Client: The target is the MoaF-like domain-containing protein from Parafannyhessea umbonata: MTVFEKVRGKRVDVDYESGDHYVSDYLSESELRWNALSVVGEGEPSSEVDPYDAVALGEDAHMVSWIEETGVVASQIADFGNGRVTTFLT

The starting minibinder is: MSLEEEEEIVKKFFSRFLKRVRKKFKKKKEKKKKVKQVLFQQIQIIFDLRGEPLIEDFPFLTIFGDKLKI

In silico complex, binder last:
Amino acid sequence: MTVFEKVRGKRVDVDYESGDHYVSDYLSESELRWNALSVVGEGEPSSEVDPYDAVALGEDAHMVSWIEETGVVASQIADFGNGRVTTFLT
Amino acid sequence: MSLEEEEEIVKKFFSRFLKRVRKKFKKKKEKKKKVKQVLFQQIQIIFDLRGEPLIEDFPFLTIFGDKLKI
């Protein structure tokens, strides 16, 4: 089961310990939209559609990676079974 | 799924994603090196939890541990 199939038709809320809040919309097997709804120190919401790579690890965990237009490289582990996320930005 | 199967899956995934990174950052050797190092650190966290970074001078690495909801 791909991450797109796992979350099909649903929005994914990501609340980081920093206080940042994002919503991820998986548009297809190859593109996602991230929406920065509340980021500490920023005045306005932002969003971007990026091509992504993903792979399933068992039934409920997925690795998801993309490159943002700014050149930031995101590598995320989404554990839907435990409701946990870890995101590496480079 | 066995741990060996998971490790192989993760390594193949990172190899594929690194192709996209190399294509995007053709003339940015240091950026490609940094991304590769971060992905190796992520493998360590996933599989053996030996959480000490091997390279302490990576100020470009940000780790967010947080909550996920559908």

Consultant: Every structure and binding outcome here is a computer prediction, not a measurement.

Client: The first step mutates the binder's lysine 24 to arginine. What happens?

Consultant: The predicted effect is positive, and this design becomes the template for further mutations. In helix 1, Arg24 keeps lysine's contact with target Ile67 and adds a hydrogen bond to the backbone of target Glu69. Its broad guanidinium group probably reaches that loop more readily.

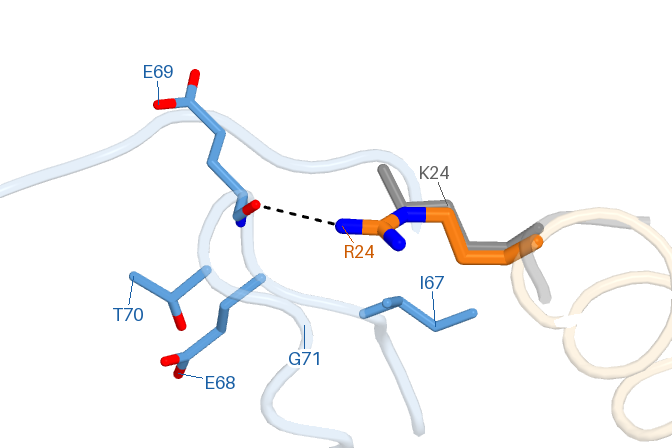
Lysine 24 to arginine near target Ile67 and Glu69, with the old side chain gray, the new one orange and target residues blue. Here and below, any dashes link polar atoms that lie close in one sampled model; the text goes by what most predictions agree on, which may be fewer bonds.

Client: What about arginine 16 to glutamine?

Consultant: It is predicted to be tolerated, and the template stays. This helix 1 position loses a salt bridge to target Asp53 and a hydrogen bond to the backbone of target Ala54, so those links appear dispensable.

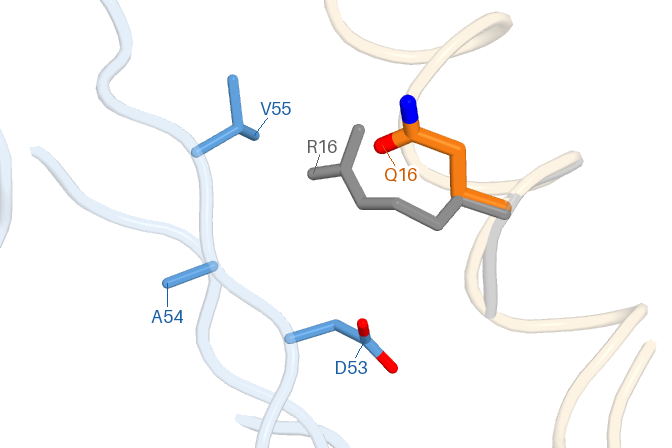
Arginine 16 to glutamine beside target Asp53 and Ala54.

Client: And glutamine 41 to methionine, phenylalanine 60 to leucine and phenylalanine 64 to glutamine?

Consultant: Computed binding goes up, and all three enter the template. In helix 2, Met41 extends glutamine's contact with target Phe88 to Val73 and Leu89, a hydrophobic patch that plausibly suits methionine. Binder loop residue 60 moves from target Phe88 to Thr90. On the binder's strand, Gln64 keeps the backbone pairing with target Glu17 and adds a hydrogen bond to Thr86. No single mutation can be credited.

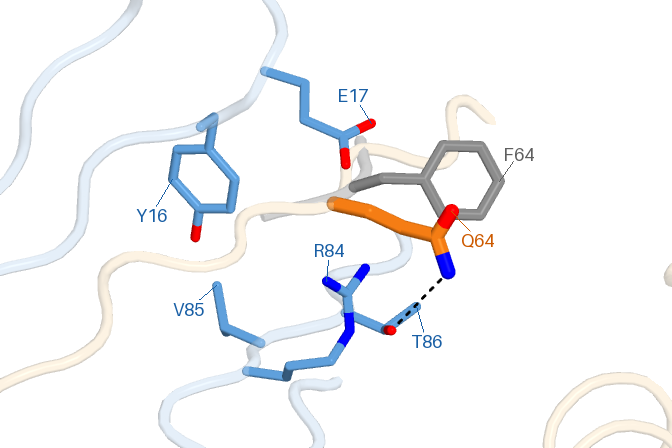
Phenylalanine 64 to glutamine near target Glu17 and Thr86.

Client: What does glutamate 6 to lysine do?

Consultant: Computed binding is essentially unchanged, so Glu6 stays. Either side chain only grazes target Leu57 from helix 1, which may be why reversing the charge matters little.

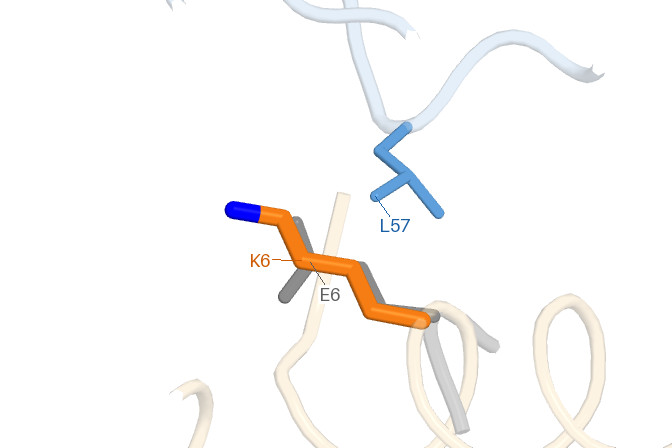
Glutamate 6 to lysine beside target Leu57.

Client: Next come proline 59 to asparagine, leucine 61 to lysine and lysine 69 to arginine.

Consultant: This step is predicted to be advantageous and is carried forward. Where the binder's loop proline had no lasting contact, Asn59 hydrogen-bonds through its backbone to target Thr90. Lys61 preserves the strand's pairing with target Leu89. In the binder's tail, Arg69 retains the backbone bond to target Asp13 and gains a salt bridge to Asp15. Better anchoring at both ends of the strand may explain the joint gain.

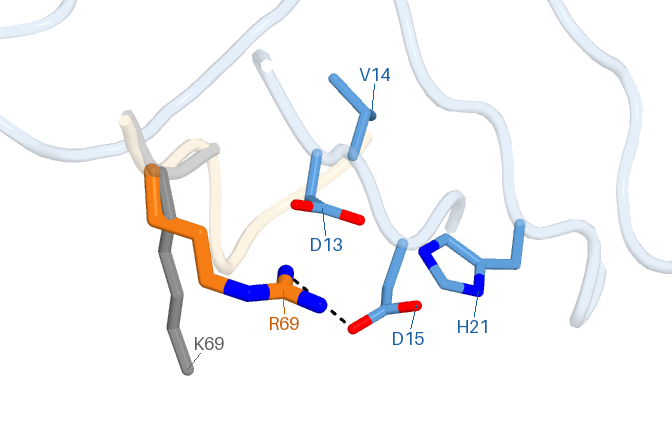
Lysine 69 to arginine near target Asp13 and Asp15.

Client: How about glutamine 44 to tryptophan, lysine 61 to isoleucine and glycine 65 to tyrosine?

Consultant: The predicted effect is strongly negative, so the template stands. The binder shifts, Trp44 in helix 2 loses glutamine's contact with target Phe88, and Ile61 leaves target Leu89 for Phe80. Tyr65 lies against target Tyr16, Thr86 and Thr87 but lacks glycine's backbone bond to Val85. The added bulk may disrupt the strand pairing.

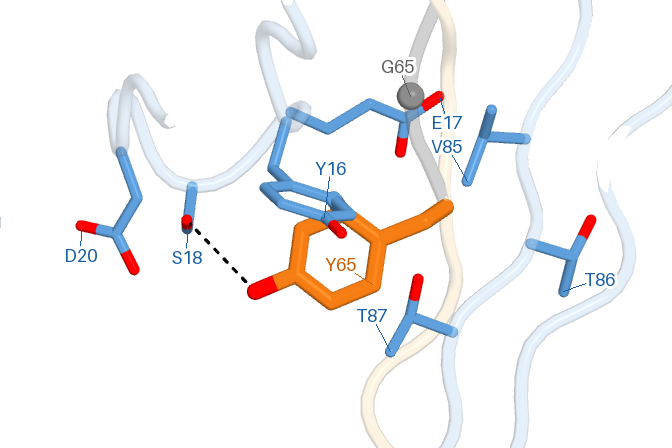
Glycine 65 to tyrosine among target Tyr16, Val85 and Thr87.

Client: And phenylalanine 17 to tyrosine, isoleucine 45 to tyrosine and lysine 67 to threonine?

Consultant: Computed binding goes down sharply, and none is kept. With the binder displaced, Tyr17 in helix 1 loses phenylalanine's contacts with target Asp53, Trp66 and Ile67. Tyr45 in helix 2 trades target Met63 for Ile77 and Thr86, while Thr67 lets go of target Asp15 and Gly83. The new hydroxyls may fit poorly on this largely nonpolar surface, though the tail could also be responsible.

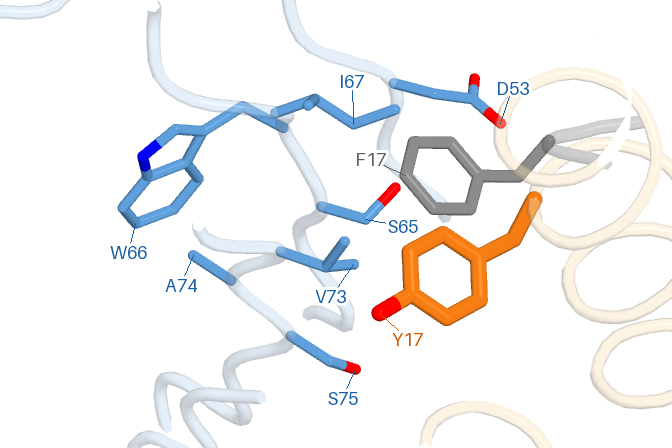
Phenylalanine 17 to tyrosine near target Ser65, Ile67 and Val73.

Client: What follows from methionine 1 to leucine, valine 10 to phenylalanine and arginine 69 to tyrosine?

Consultant: They are expected to reduce affinity greatly and are dropped. Leu1 loses methionine's hold on target Leu57 and Gly58, while Phe10 reaches target Leu57 as well as Met63, and the binder moves. Tyr69 gives up both the backbone bond to target Asp13 and the salt bridge to Asp15, acidic residues that probably prefer a positive partner.

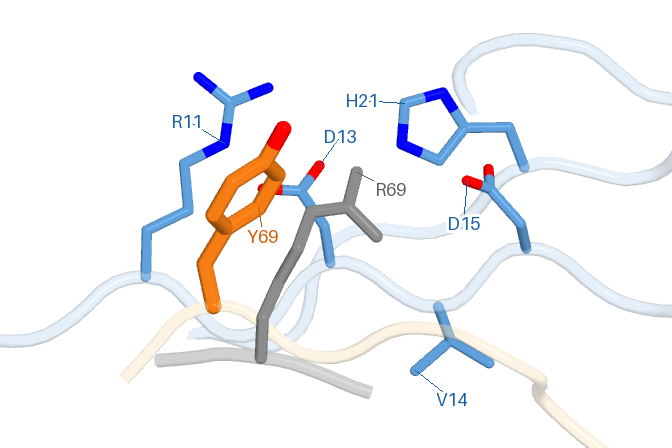
Arginine 69 to tyrosine near target Asp13 and Asp15.

Client: What about isoleucine 63 to methionine?

Consultant: The predicted effect is neutral, leaving the template as it is. This strand residue still touches target Tyr16 and pairs with the backbone of Thr87. Methionine also reaches target Asp20, without evident benefit.

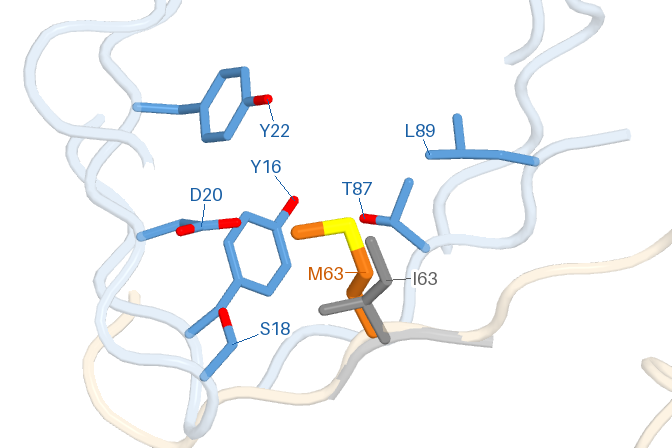
Isoleucine 63 to methionine near target Tyr16, Asp20 and Thr87.

Client: And arginine 16 to lysine, arginine 20 to glutamine and leucine 68 to phenylalanine?

Consultant: This step is predicted to be damaging and is set aside. Lys16 loses the bond to target Ala54, and Gln20 loses helix 1's salt bridge to target Asp53. In the tail, Phe68 stays against target Phe80 but lacks leucine's backbone bond to Gly83. Since replacing binder Arg16 alone is tolerated, the other two mutations are likelier causes.

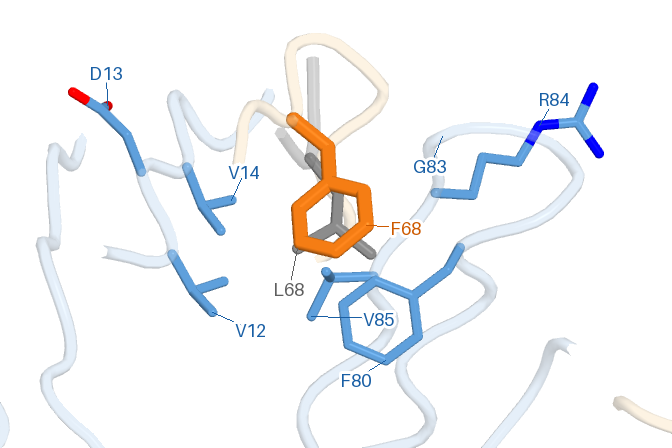
Leucine 68 to phenylalanine among target Val12, Phe80 and Gly83.

Client: How do glutamate 6 to tyrosine, leucine 60 to isoleucine and isoleucine 63 to alanine fare?

Consultant: Computed binding goes down, so the template is unchanged. Tyr6 makes fuller contact with target Leu57, Ile60 still meets target Phe88, and Ala63 retains target Tyr16 and Thr87. These contacts do not explain the decline, although alanine offers less hydrophobic surface.

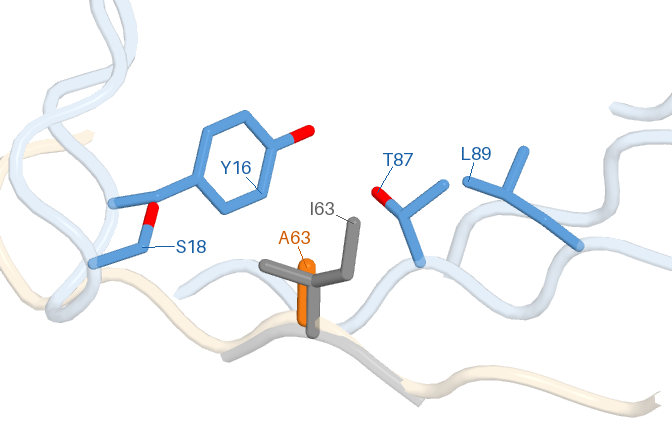
Isoleucine 63 to alanine near target Tyr16 and Thr87.

Client: Now take methionine 1 to valine, phenylalanine 13 to histidine and isoleucine 70 to alanine.

Consultant: They are predicted to be severely damaging and are not retained. His13 in helix 1 keeps phenylalanine's neighbors and hydrogen-bonds to target Ser65, but sets a polar ring against target Val55 and Met63. Val1 loses target Leu57, Ala70 loses target Val7, Lys10 and Phe80, and the binder shifts. Weaker hydrophobic anchoring is a plausible common cause.

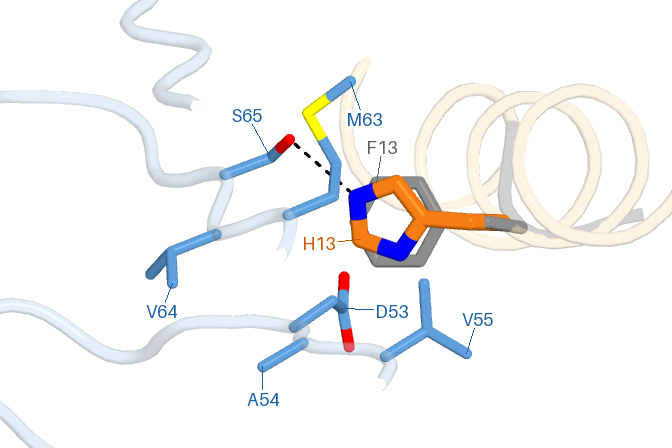
Phenylalanine 13 to histidine near target Val55, Met63 and Ser65.

Client: What does isoleucine 63 to phenylalanine do?

Consultant: It is expected to leave affinity about the same and is not adopted. The ring keeps the contacts with target Tyr16 and Thr87 and adds Leu89. This site seems to accept several sizable hydrophobic side chains.

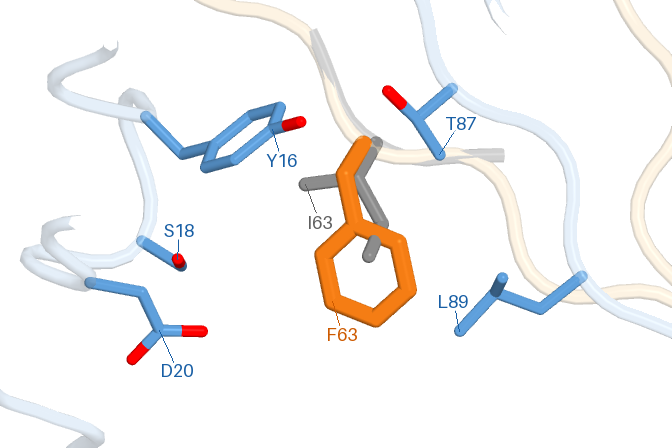
Isoleucine 63 to phenylalanine near target Tyr16 and Leu89.

Client: And aspartate 48 to histidine, isoleucine 63 to methionine and glycine 65 to serine?

Consultant: Together they are expected to enhance affinity, and they join the template. In helix 2, His48 keeps the contact with target Phe88 and adds a hydrogen bond to Thr86. Binder Ser65 preserves glycine's pairing with target Val85, touches Tyr16 and hydrogen-bonds to the Asp15 backbone. Binder Met63 again reaches target Asp20, but is neutral alone, so the gain probably comes from the other mutations or the combination.

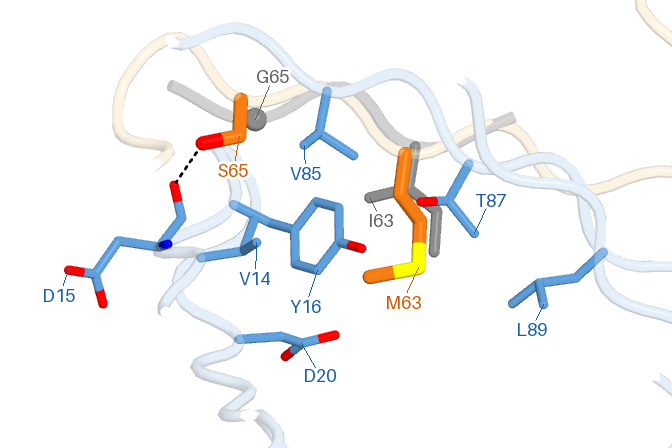
Isoleucine 63 to methionine and glycine 65 to serine near target Asp15, Tyr16 and Val85.

Client: What about phenylalanine 17 to tyrosine, glutamine 44 to methionine and serine 65 to tryptophan?

Consultant: Computed binding goes down steeply, and the template holds. Tyr17 bonds to the backbone of target Trp66 but loses Ile67 and Val73. Met44, like glutamine, rests on target Phe88. Trp65 spreads across target Val14, Asp15 and Tyr16 without serine's side-chain hydrogen bond. Both steps containing binder Tyr17 fare badly, though neither isolates it.

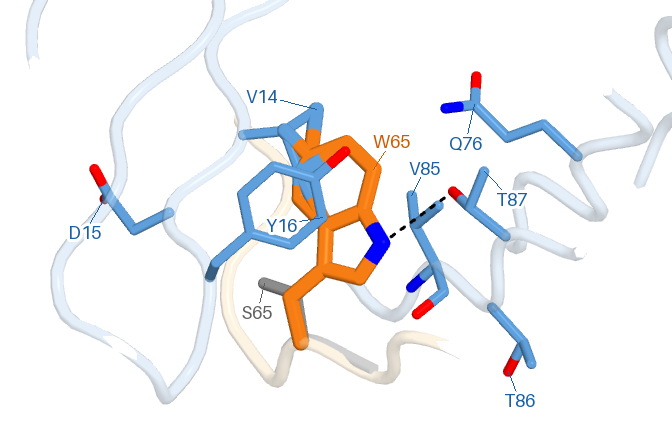
Serine 65 to tryptophan near target Val14, Asp15 and Tyr16.

Client: And serine 65 to leucine alone?

Consultant: The predicted effect is negative, so serine stays. Leucine keeps the backbone pairing with target Val85 and touches Val14, Asp15 and Tyr16, but its side chain cannot hydrogen-bond to Asp15. Binder His48 also loses its bond to target Thr86. A small polar residue seems to fit best, consistent with the tyrosine and tryptophan steps.

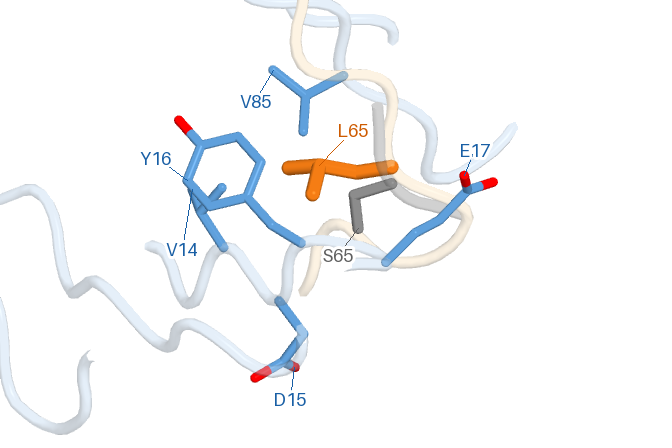
Serine 65 to leucine near target Asp15, Tyr16 and Val85.

Client: What happens with methionine 1 to phenylalanine, methionine 63 to glutamate and leucine 68 to lysine?

Consultant: They are expected to reduce affinity greatly, and none is kept. Phe1 touches target Gly58 as well as Leu57. Glu63 hydrogen-bonds to target Ser18 but brings negative charge close to Asp20. Lys68 keeps the backbone bond to target Gly83 while losing leucine's packing against Ala78, Phe80 and Val85. Repulsion and lost hydrophobic contact may both contribute.

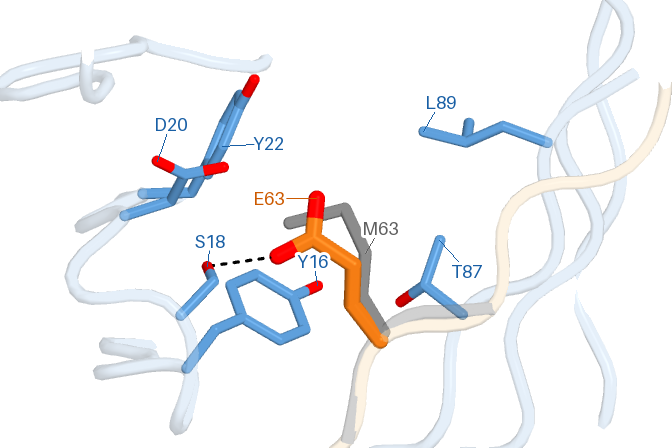
Methionine 63 to glutamate near target Ser18 and Asp20.

Client: Which design is best overall?

Consultant: The template established by the step introducing His48, Met63 and Ser65, whose predicted binding is far better than the starting design's. It also carries Arg24, Met41, Asn59, Leu60, Lys61, Gln64 and Arg69.

Its sequence is: MSLEEEEEIVKKFFSRFLKRVRKRFKKKKEKKKKVKQVLFMQIQIIFHLRGEPLIEDFNLKTMQSDKLRI

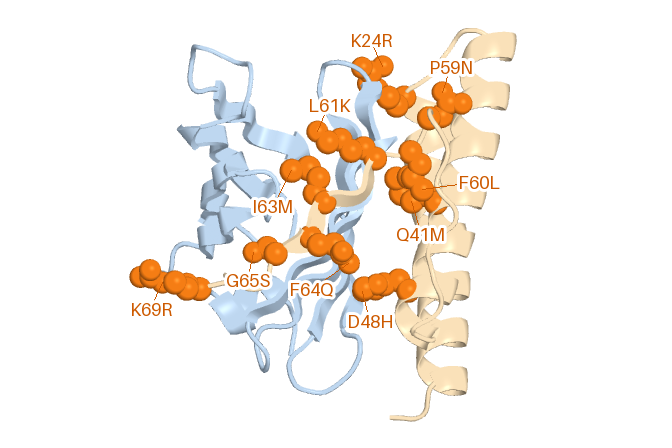
The final complex, with the target pale blue, the binder pale orange and side chains that differ from the start as orange spheres.

Client: What does this target want from a binder?

Consultant: The predictions favor hydrophobic helix faces, with binder Phe13, Phe17, Met41 and Ile45 covering target Val55, Met63, Ile67, Val73 and Phe88. Around them, they favor polar links: binder Arg20 to target Asp53, Arg24 to the target's Glu69 backbone, and His48 to target Thr86. They also favor a strand paired with target Val85, Thr87 and Leu89, carrying a sizable hydrophobic residue at binder position 63 and serine at 65. In the tail, binder Leu68 and Ile70 sit against target Phe80, with Arg69 beside acidic target Asp13.

Binder positions 6 and 16 appear permissive. The predictions argue against bulk at binder position 65, more polar rings at 13 and 17, negative charge at 63, and loss of the tail's hydrophobic contacts or backbone bonds. Of these warnings, only the one at position 65 has support from an isolated mutation; the others are inferred from combined steps.